# Side-chain changes in a minibinder against a ketosteroid isomerase-related protein

The target is a ketosteroid isomerase-related protein from Bacteroidota.

Target sequence: MAYTNMEQRENIIKAYVEAYNNKDVKGMLQDMAEEIVFENVSGGAVTLSIKGKAELRAQAEQVLPVFTQRKQTIGAFSHTGDQTTIAIDYHAVLAIDLPNGLKKGDTLALAGQSVFTFSPEGKITQLTDIS

Starting binder sequence: MTEKEKEIREFALYVVLKSEKARKEGKEILKKAKSPEEKREKFEKLARKELSLAFPGYNQIFSDEEISEYVDVLMKIIEE

Structure prediction before any mutation:
């Protein structure tokens, strides 16, 4: 059997995004290495760095109540070396009021990128969300 | 307490300080910071970290001024 490493990566990423959209933290973690590094980059600066599957699980579960719905939509894939970058559109419905005037039930719409780094075995070793 | 401050307080308690890890980090800042300026800086980093966890693109949702107001309230809560 011959298949591209890129096709396997895309299927893993699609499964991650589907799990994210369903608030399924277990599913989000299923293809991650135990020593996963998760980072947020906002405005060019690393604002959050989490190491390890257990800590990422705890933090991912903590934020689930903020939204009644959340959805990432994949716009494009870009493969380079051991990394795959996706362009994403993010939509969410607030479960709480925000102090900036947005209210429970209001929607957020944002664009961003996510960079997935893969081990030779096909596990995600790093995930960086960029906005 | 102003109405704006009450809103920020409820938000902080619901989103950020529900986590024992975040509360412990805030207490460590109070214990270890060597100056009011270092204290403020570390609370700002804590606030931005927790906002970025909850909100993809938080810096497009909240202005720097709004984040500064949030940091003020977060510090008050932790000092209680």
């Amino acid at each position: 059997m011959a298949y591209t490493n890129m096709e396997q990566r895309e299927n893993i990423i699609k499964a991650y995004v589907e799990a994210y959209n369903n608030k399924d933290v277990k599913g989000m973690l299923q293809d991650m290495a135990e020593e996963i590094v998760f980072e947020n980059v906002s405005g060019g600066a690393v604002t959050l760095s989490i190491k390890g599957k257990a800590e990422l699980r705890a933090q991912a579960e903590q934020v689930l109540p903020v939204f009644t719905q959340r959805k990432q939509t994949i716009g494009a894939f870009s493969h380079t070396g051991d990394q795959t970058t996706i362009a994403i559109d993010y939509h969410a419905v607030l479960a709480i009021d925000l102090p900036n005037g947005l209210k429970k039930g209001d929607t957020l719409a944002l664009a961003g990128q996510s960079v997935f780094t893969f081990s030779p075995e096909g596990k995600i070793t790093q995930l960086t969300d960029i906005s | 307490m102003t109405e704006k401050e009450k809103e920020i307080r409820e938000f902080a308690l619901y989103v950020v300080l529900k986590s024992e890890k975040a509360r412990k980090e805030g207490k460590e800042i109070l214990k270890k910071a060597k100056s009011p300026e270092e204290k403020r800086e570390k609370f700002e980093k804590l606030a931005r970290k927790e906002l970025s966890l909850a909100f993809p693109g938080y810096n497009q949702i909240f202005s720097d001024e709004e984040i500064s107001e949030y940091v003020d309230v977060l510090m008050k809560i932790i000092e209680e």

Every structure and effect reported here rests on a computed prediction of the interface, not on measurement.

## Round 1: F62Y

F62Y adds a hydroxyl to a binder loop residue that rests against target L98, P99 and N100. In this variant, predicted recognition of the target is far poorer, and the starting design remains the incumbent, the best design so far. No reliable bound arrangement emerges, so the new contacts are unknown. The site may lack room for the hydroxyl, or bury it without a hydrogen-bond partner.

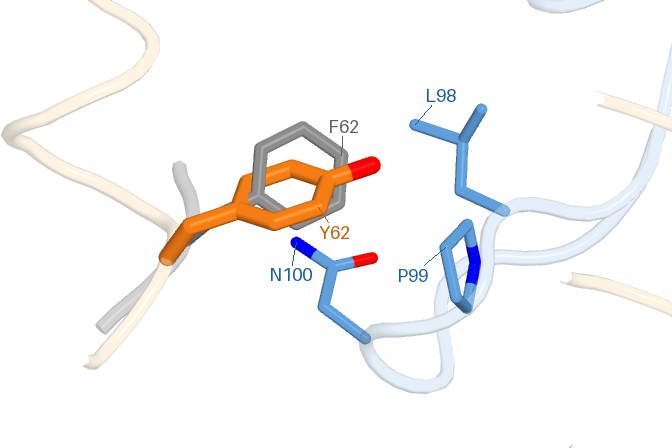
F62Y beside target L98, P99 and N100, with the old side chain in gray, the new one in orange and target residues in blue. Throughout, dashed lines are the polar contacts of just the one model drawn; a bond that most other predictions lack is treated as absent in the text.

## Round 2: F11R

F11R puts a charged side chain in binder helix 1, where the phenylalanine covers target I96, L98 and P99. Against the incumbent, the variant is at a disadvantage in predicted binding. R11 still reaches L98 and P99, but trades I96 for target D97, with no salt bridge evident. This nonpolar patch probably suits an aromatic ring better than a flexible, charged chain.

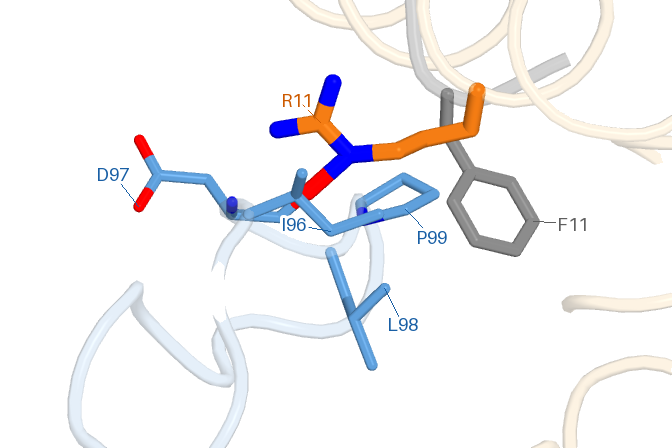
F11R with target I96, D97, L98 and P99.

## Round 3: K49V

K49V shortens a residue in binder helix 3 that lies against L48 on a target strand. The result is predicted to be a poorer binder than the incumbent. V49 only grazes target T47 and L48, while binder S19 loses its hydrogen bond to target Q62 and binder L53 loses contact with target V63. Lysine's long hydrocarbon stem may provide reach that valine lacks, and valine is also less favorable in a helix.

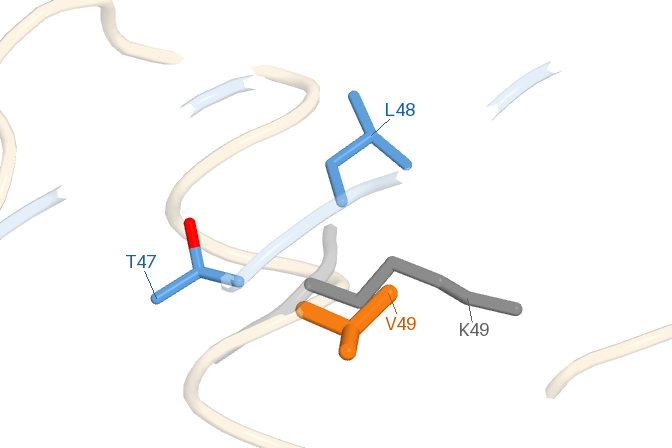
K49V with target T47 and L48.

## Round 4: F11Q

F11Q substitutes a neutral amide for the binder ring that sits on target I96, L98 and P99. Introduced into the incumbent, the change is predicted to loosen binding greatly. The variant cannot be placed on the target with confidence. Since glutamine is uncharged, the loss of the large nonpolar ring offers a better shared explanation for F11R and F11Q than charge does.

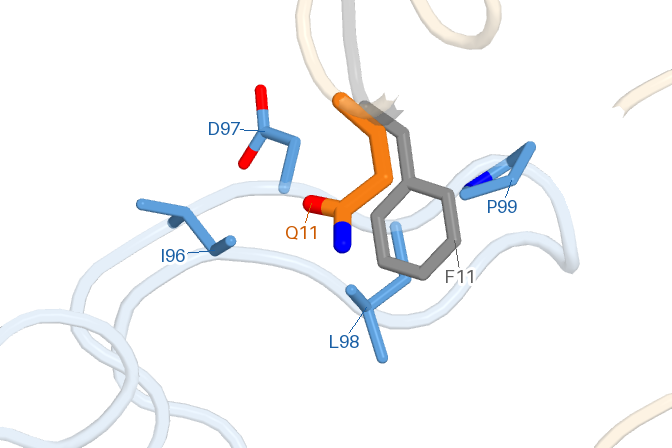
F11Q with target I96, D97, L98 and P99.

## Round 5: F11I

F11I presents a branched hydrocarbon to target I96, L98 and P99 in place of the same binder ring. Computed binding strength seems far lower than for the incumbent. The modelled complex is too uncertain to yield contacts. Nonpolar character alone appears insufficient here, perhaps because isoleucine has neither the length nor the flat face of phenylalanine.

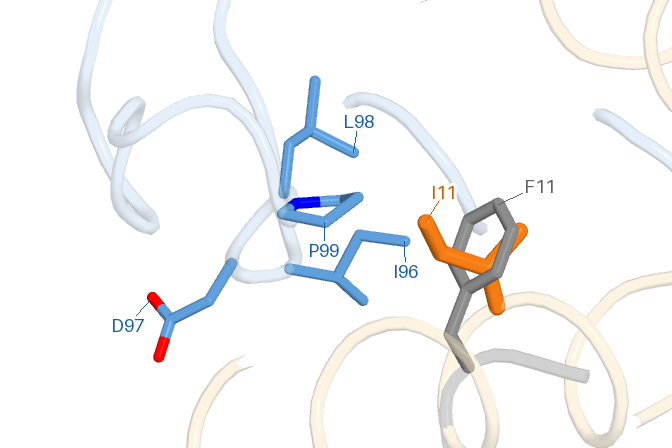
F11I with target I96, D97, L98 and P99.

## Round 6: N59S

N59S trims a binder loop residue that makes only glancing contact with target S42, G43 and S131. With this change, the binder is expected to hold the target about as firmly, and the incumbent stays. S59 forms a hydrogen bond to S42, but binder F11 loses contact with target I96 and binder Y14 loses its hydrogen bond to the backbone of target P65. The gain and the losses may cancel.

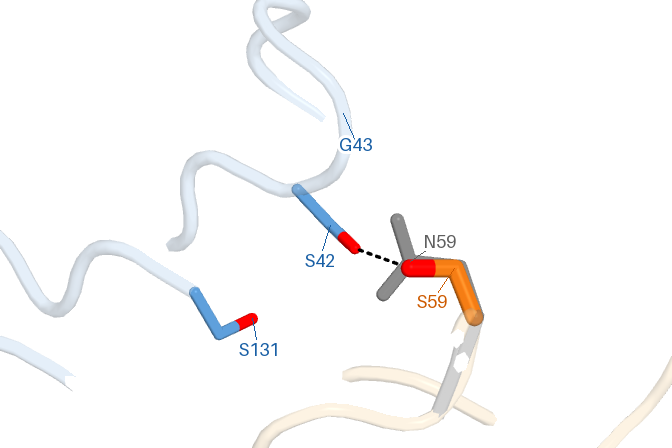
N59S with target S42, G43 and S131.

## Round 7: F62L

F62L exchanges the binder loop ring beside target L98, P99 and N100 for a smaller aliphatic group. In the F62L variant, modelled recognition of the target is much poorer than in the incumbent. No dependable binding position is found. Together with F62Y, this suggests a site sensitive to shape, where neither an aromatic ring nor hydrophobicity is enough on its own.

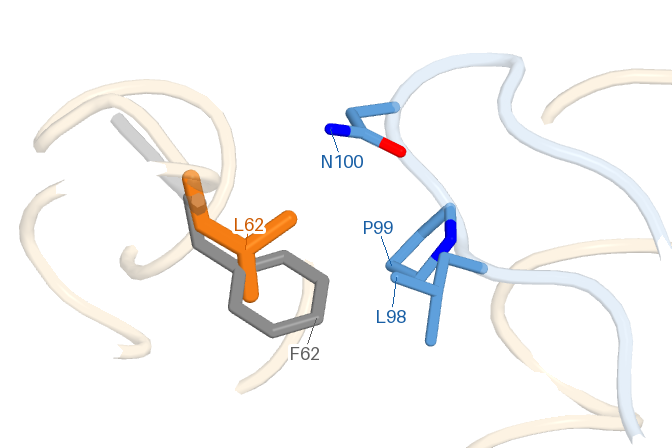
F62L with target L98, P99 and N100.

## Round 8: S63T

S63T adds a methyl group to a binder loop residue that has no persistent contact with the target. In predicted binding, the advantage goes to the variant, which becomes the incumbent. T63 makes no lasting contact either, and the hydrogen bonds from binder Y14 to the target P65 backbone and from binder S19 to target Q62 disappear. The contacts therefore do not explain the gain. Threonine's branching might restrain the loop that carries the neighboring F62.

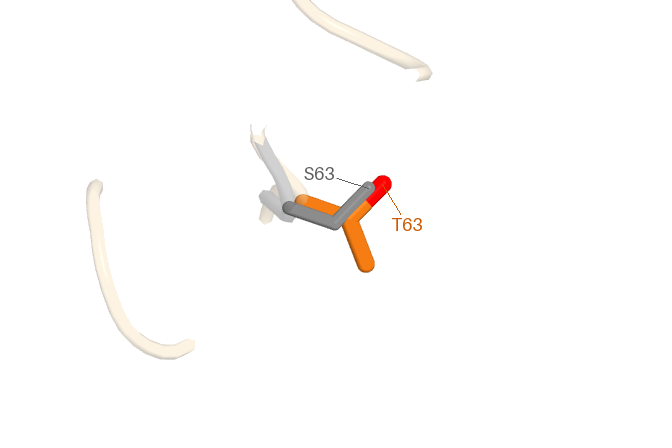
S63T, with no target residue near enough to be shown.

## Round 9: E66D

E66D shortens an acidic side chain in binder helix 4 that only brushes target N100. The variant is predicted to be a poorer binder than the S63T incumbent. D66 now settles against N100, binder E7 gains a salt bridge to target K103, and binder Y58 and F62 gain contacts with target T47 and P99, respectively. Binder Y70, however, loses its contact with P99. That loss, or aspartate's lower helix propensity, may outweigh the additions, but the contacts give no clear explanation.

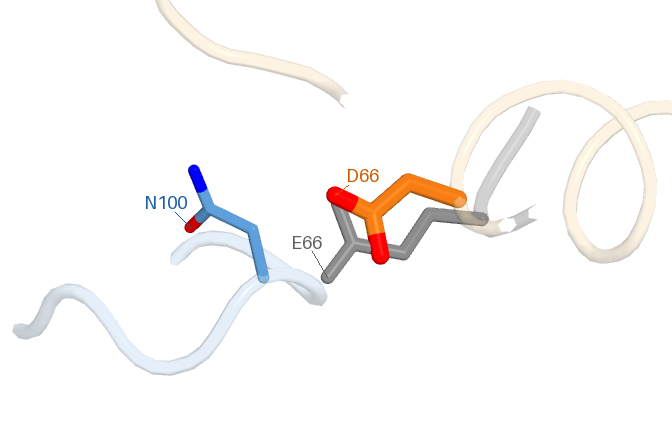
E66D with target N100.

## Round 10: F62S

F62S puts a small polar group in place of the binder ring, which in the incumbent touches target L98 and N100. Built into that design, the change sharply loosens predicted binding. The variant has no trustworthy placement on the target. Serine presumably leaves most of the ring's space unfilled, consistent with a need for the particular size and shape of phenylalanine.

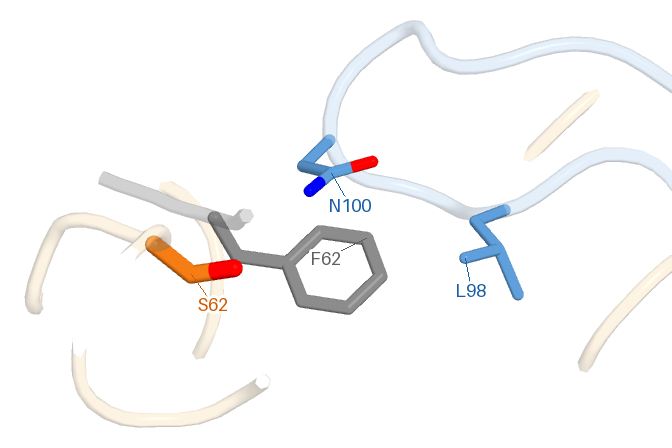
F62S with target L98 and N100.

## Round 11: Y58R

Y58R replaces a binder loop tyrosine that leans on target S42. Binding strength for the variant is computed to be far below that of the incumbent. Its position on the target is unresolved, so any explanation is tentative. The ring may fill space or support the loop in a way that a flexible, positively charged side chain cannot.

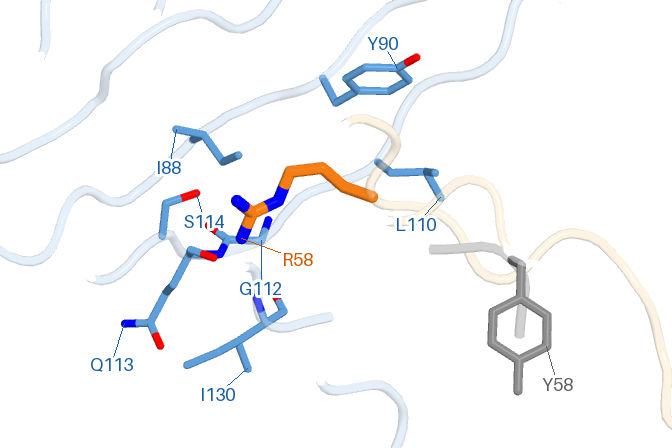
Y58R laid onto the earlier design's pose, with target I88, Y90, L110, G112, Q113, S114 and I130.

## Round 12: A12L

A12L enlarges a residue in binder helix 1 that makes no consistent contact with the target. With A12L, the binder is predicted to hold the target more firmly, and the incumbent becomes A12L/S63T. L12 likewise has no regular target partner, although binder E66 now rests against target N100. The effect is probably indirect: leucine may improve packing within the binder and steady the helix that presents F11.

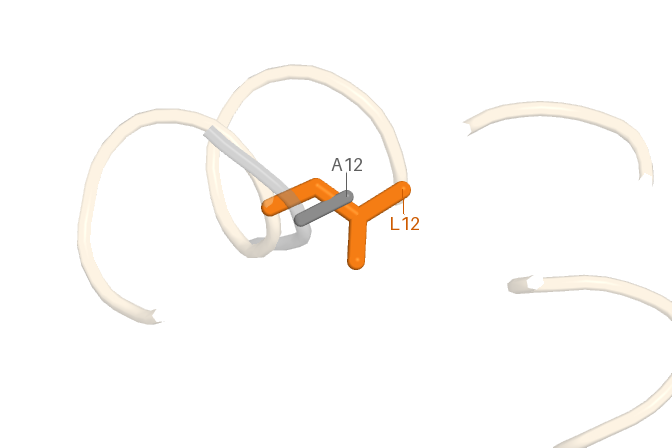
A12L, with no target residue within drawing distance.

## Round 13: N59D

N59D converts an amide to a carboxylate in the binder loop, at a position that now skims target S42 and G43. In this variant, predicted recognition of the target is better, making A12L/N59D/S63T the incumbent. D59 sits against S42 and hydrogen-bonds to the backbone of G43. Binder S52 also gains a hydrogen bond to target N40, while binder Q60 loses contact with target L110. A carboxylate is a good acceptor for a backbone NH, which may let aspartate secure this loop better than asparagine or serine does.

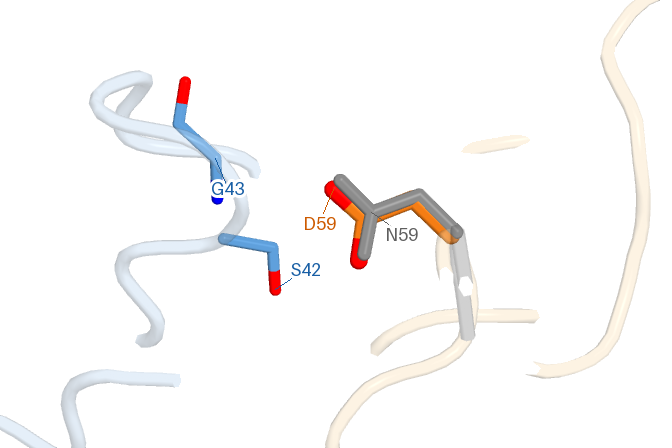
N59D with target S42 and G43.

## Round 14: Y70R

Y70R introduces a positive charge in binder helix 4, where the tyrosine lies against target P99. In computed binding, the advantage goes to the incumbent by a wide margin. The prediction does not settle on a credible complex. Aromatic faces pair well with proline rings, and arginine probably replaces that interaction poorly.

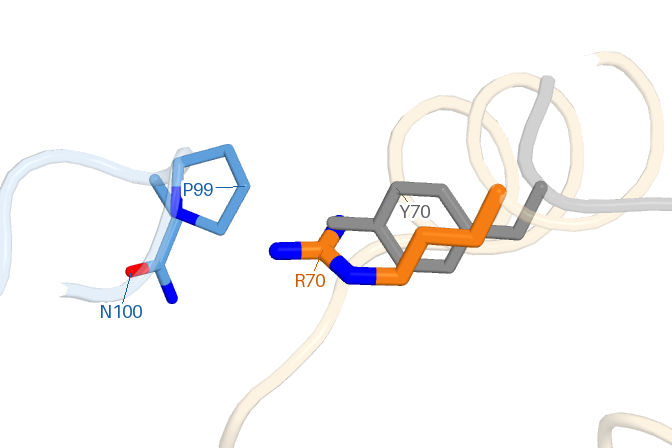
Y70R with target P99 and N100.

## Round 15: Y70W

Y70W places a larger aromatic group at the same binder position next to target P99. The variant is predicted to bind on a par with the incumbent and is not carried forward. W70 keeps the P99 contact, but binder F11 and E66 lose their contacts with target I96 and N100, respectively, and binder Y14 loses the hydrogen bond to the target P65 backbone that the incumbent has regained. The contrast with arginine suggests that this position needs an aromatic face but allows some variation in size.

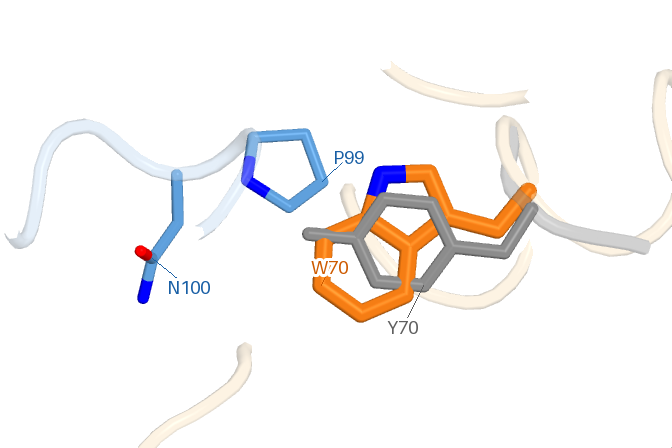
Y70W with target P99 and N100.

## Round 16: F11I

F11I is now made in the A12L/N59D/S63T binder, where F11 again spans target I96, L98 and P99. Engineered into this incumbent, the change is expected to weaken binding greatly. I11 retains L98 and P99 but misses I96. Binder E7 replaces binder K4 against P99, and binder Y14 loses its hydrogen bond to the target P65 backbone. The outcome matches round 5, and the loss of I96, also seen with arginine, suggests that phenylalanine matters because it covers the whole patch.

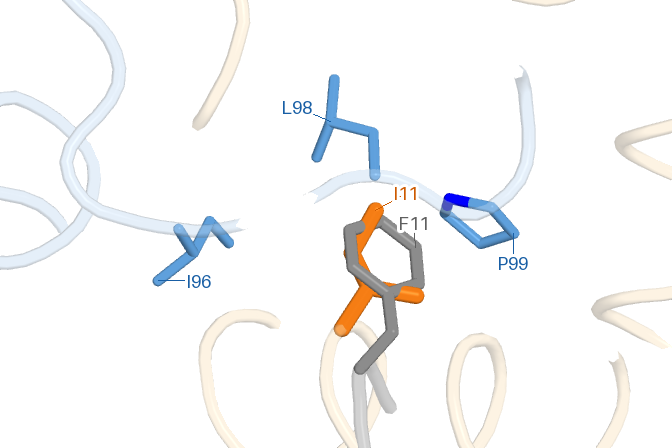
F11I with target I96, L98 and P99.

## Round 17: F55L

F55L reduces a binder loop residue that nestles among target V66, F67 and L98. Predicted binding strength appears much lower than for the incumbent. L55 keeps V66 and F67 but no longer reaches L98. Binder K4 leaves target P99, and backbone-mediated hydrogen bonds are lost between binder Y14 and target P65 and between binder S52 and target N40.

New hydrogen bonds from binder Y58 and D59 to target S42, and renewed contact between binder Q60 and target L110, apparently do not compensate. The ring probably helps seat the binder by bridging two nonpolar segments of the target.

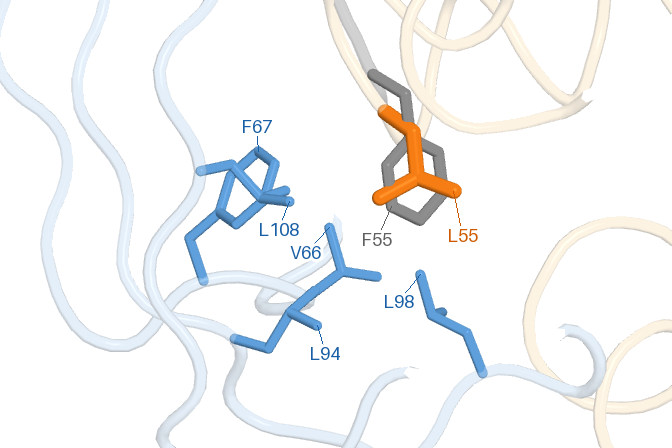
F55L with target V66, F67, L94, L98 and L108.

## Final design

The best design overall is A12L/N59D/S63T, which has a confidently modelled interface and is predicted to bind far better than the starting design.

Final binder sequence: MTEKEKEIREFLLYVVLKSEKARKEGKEILKKAKSPEEKREKFEKLARKELSLAFPGYDQIFTDEEISEYVDVLMKIIEE

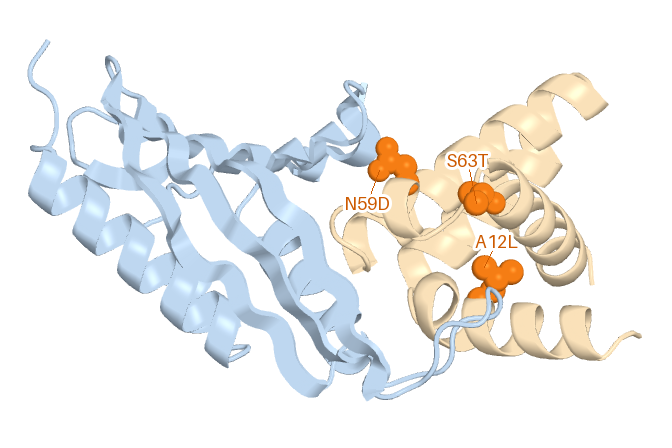
The whole final complex, with the target in pale blue, the binder in pale orange and the side chains changed by A12L/N59D/S63T as orange spheres.

## What the target wants from a binder

The predictions favor aromatic side chains around the target loop from I96 to N100. Binder F11 covers target I96, L98 and P99, binder F55 links target L98 with V66 and F67, and binder F62 meets target L98 and N100. Phenylalanine is preferred to every alternative tried at these positions. Binder position 70, against target P99, accepts either tyrosine or tryptophan.

Along the target segment from N40 to L48, the favored chemistry is more polar. The predictions prefer aspartate at binder position 59, hydrogen-bonded to the target G43 backbone, together with tyrosine at 58 and the long lysine at 49. Binder S52 hydrogen-bonds to target N40 and T47, and binder L53 contacts target L48, Q59 and V63, although neither position is tested. Leucine at binder position 12 and threonine at 63 are also favored despite lacking steady target contact, possibly because they support the neighboring phenylalanines.

The predictions argue against replacing the interface rings with charged, polar or smaller aliphatic groups, against adding a hydroxyl to binder F62, and against the shortening changes K49V and E66D. They also suggest that added polar contacts are a poor trade when they come at the expense of aromatic packing on target L98 and P99.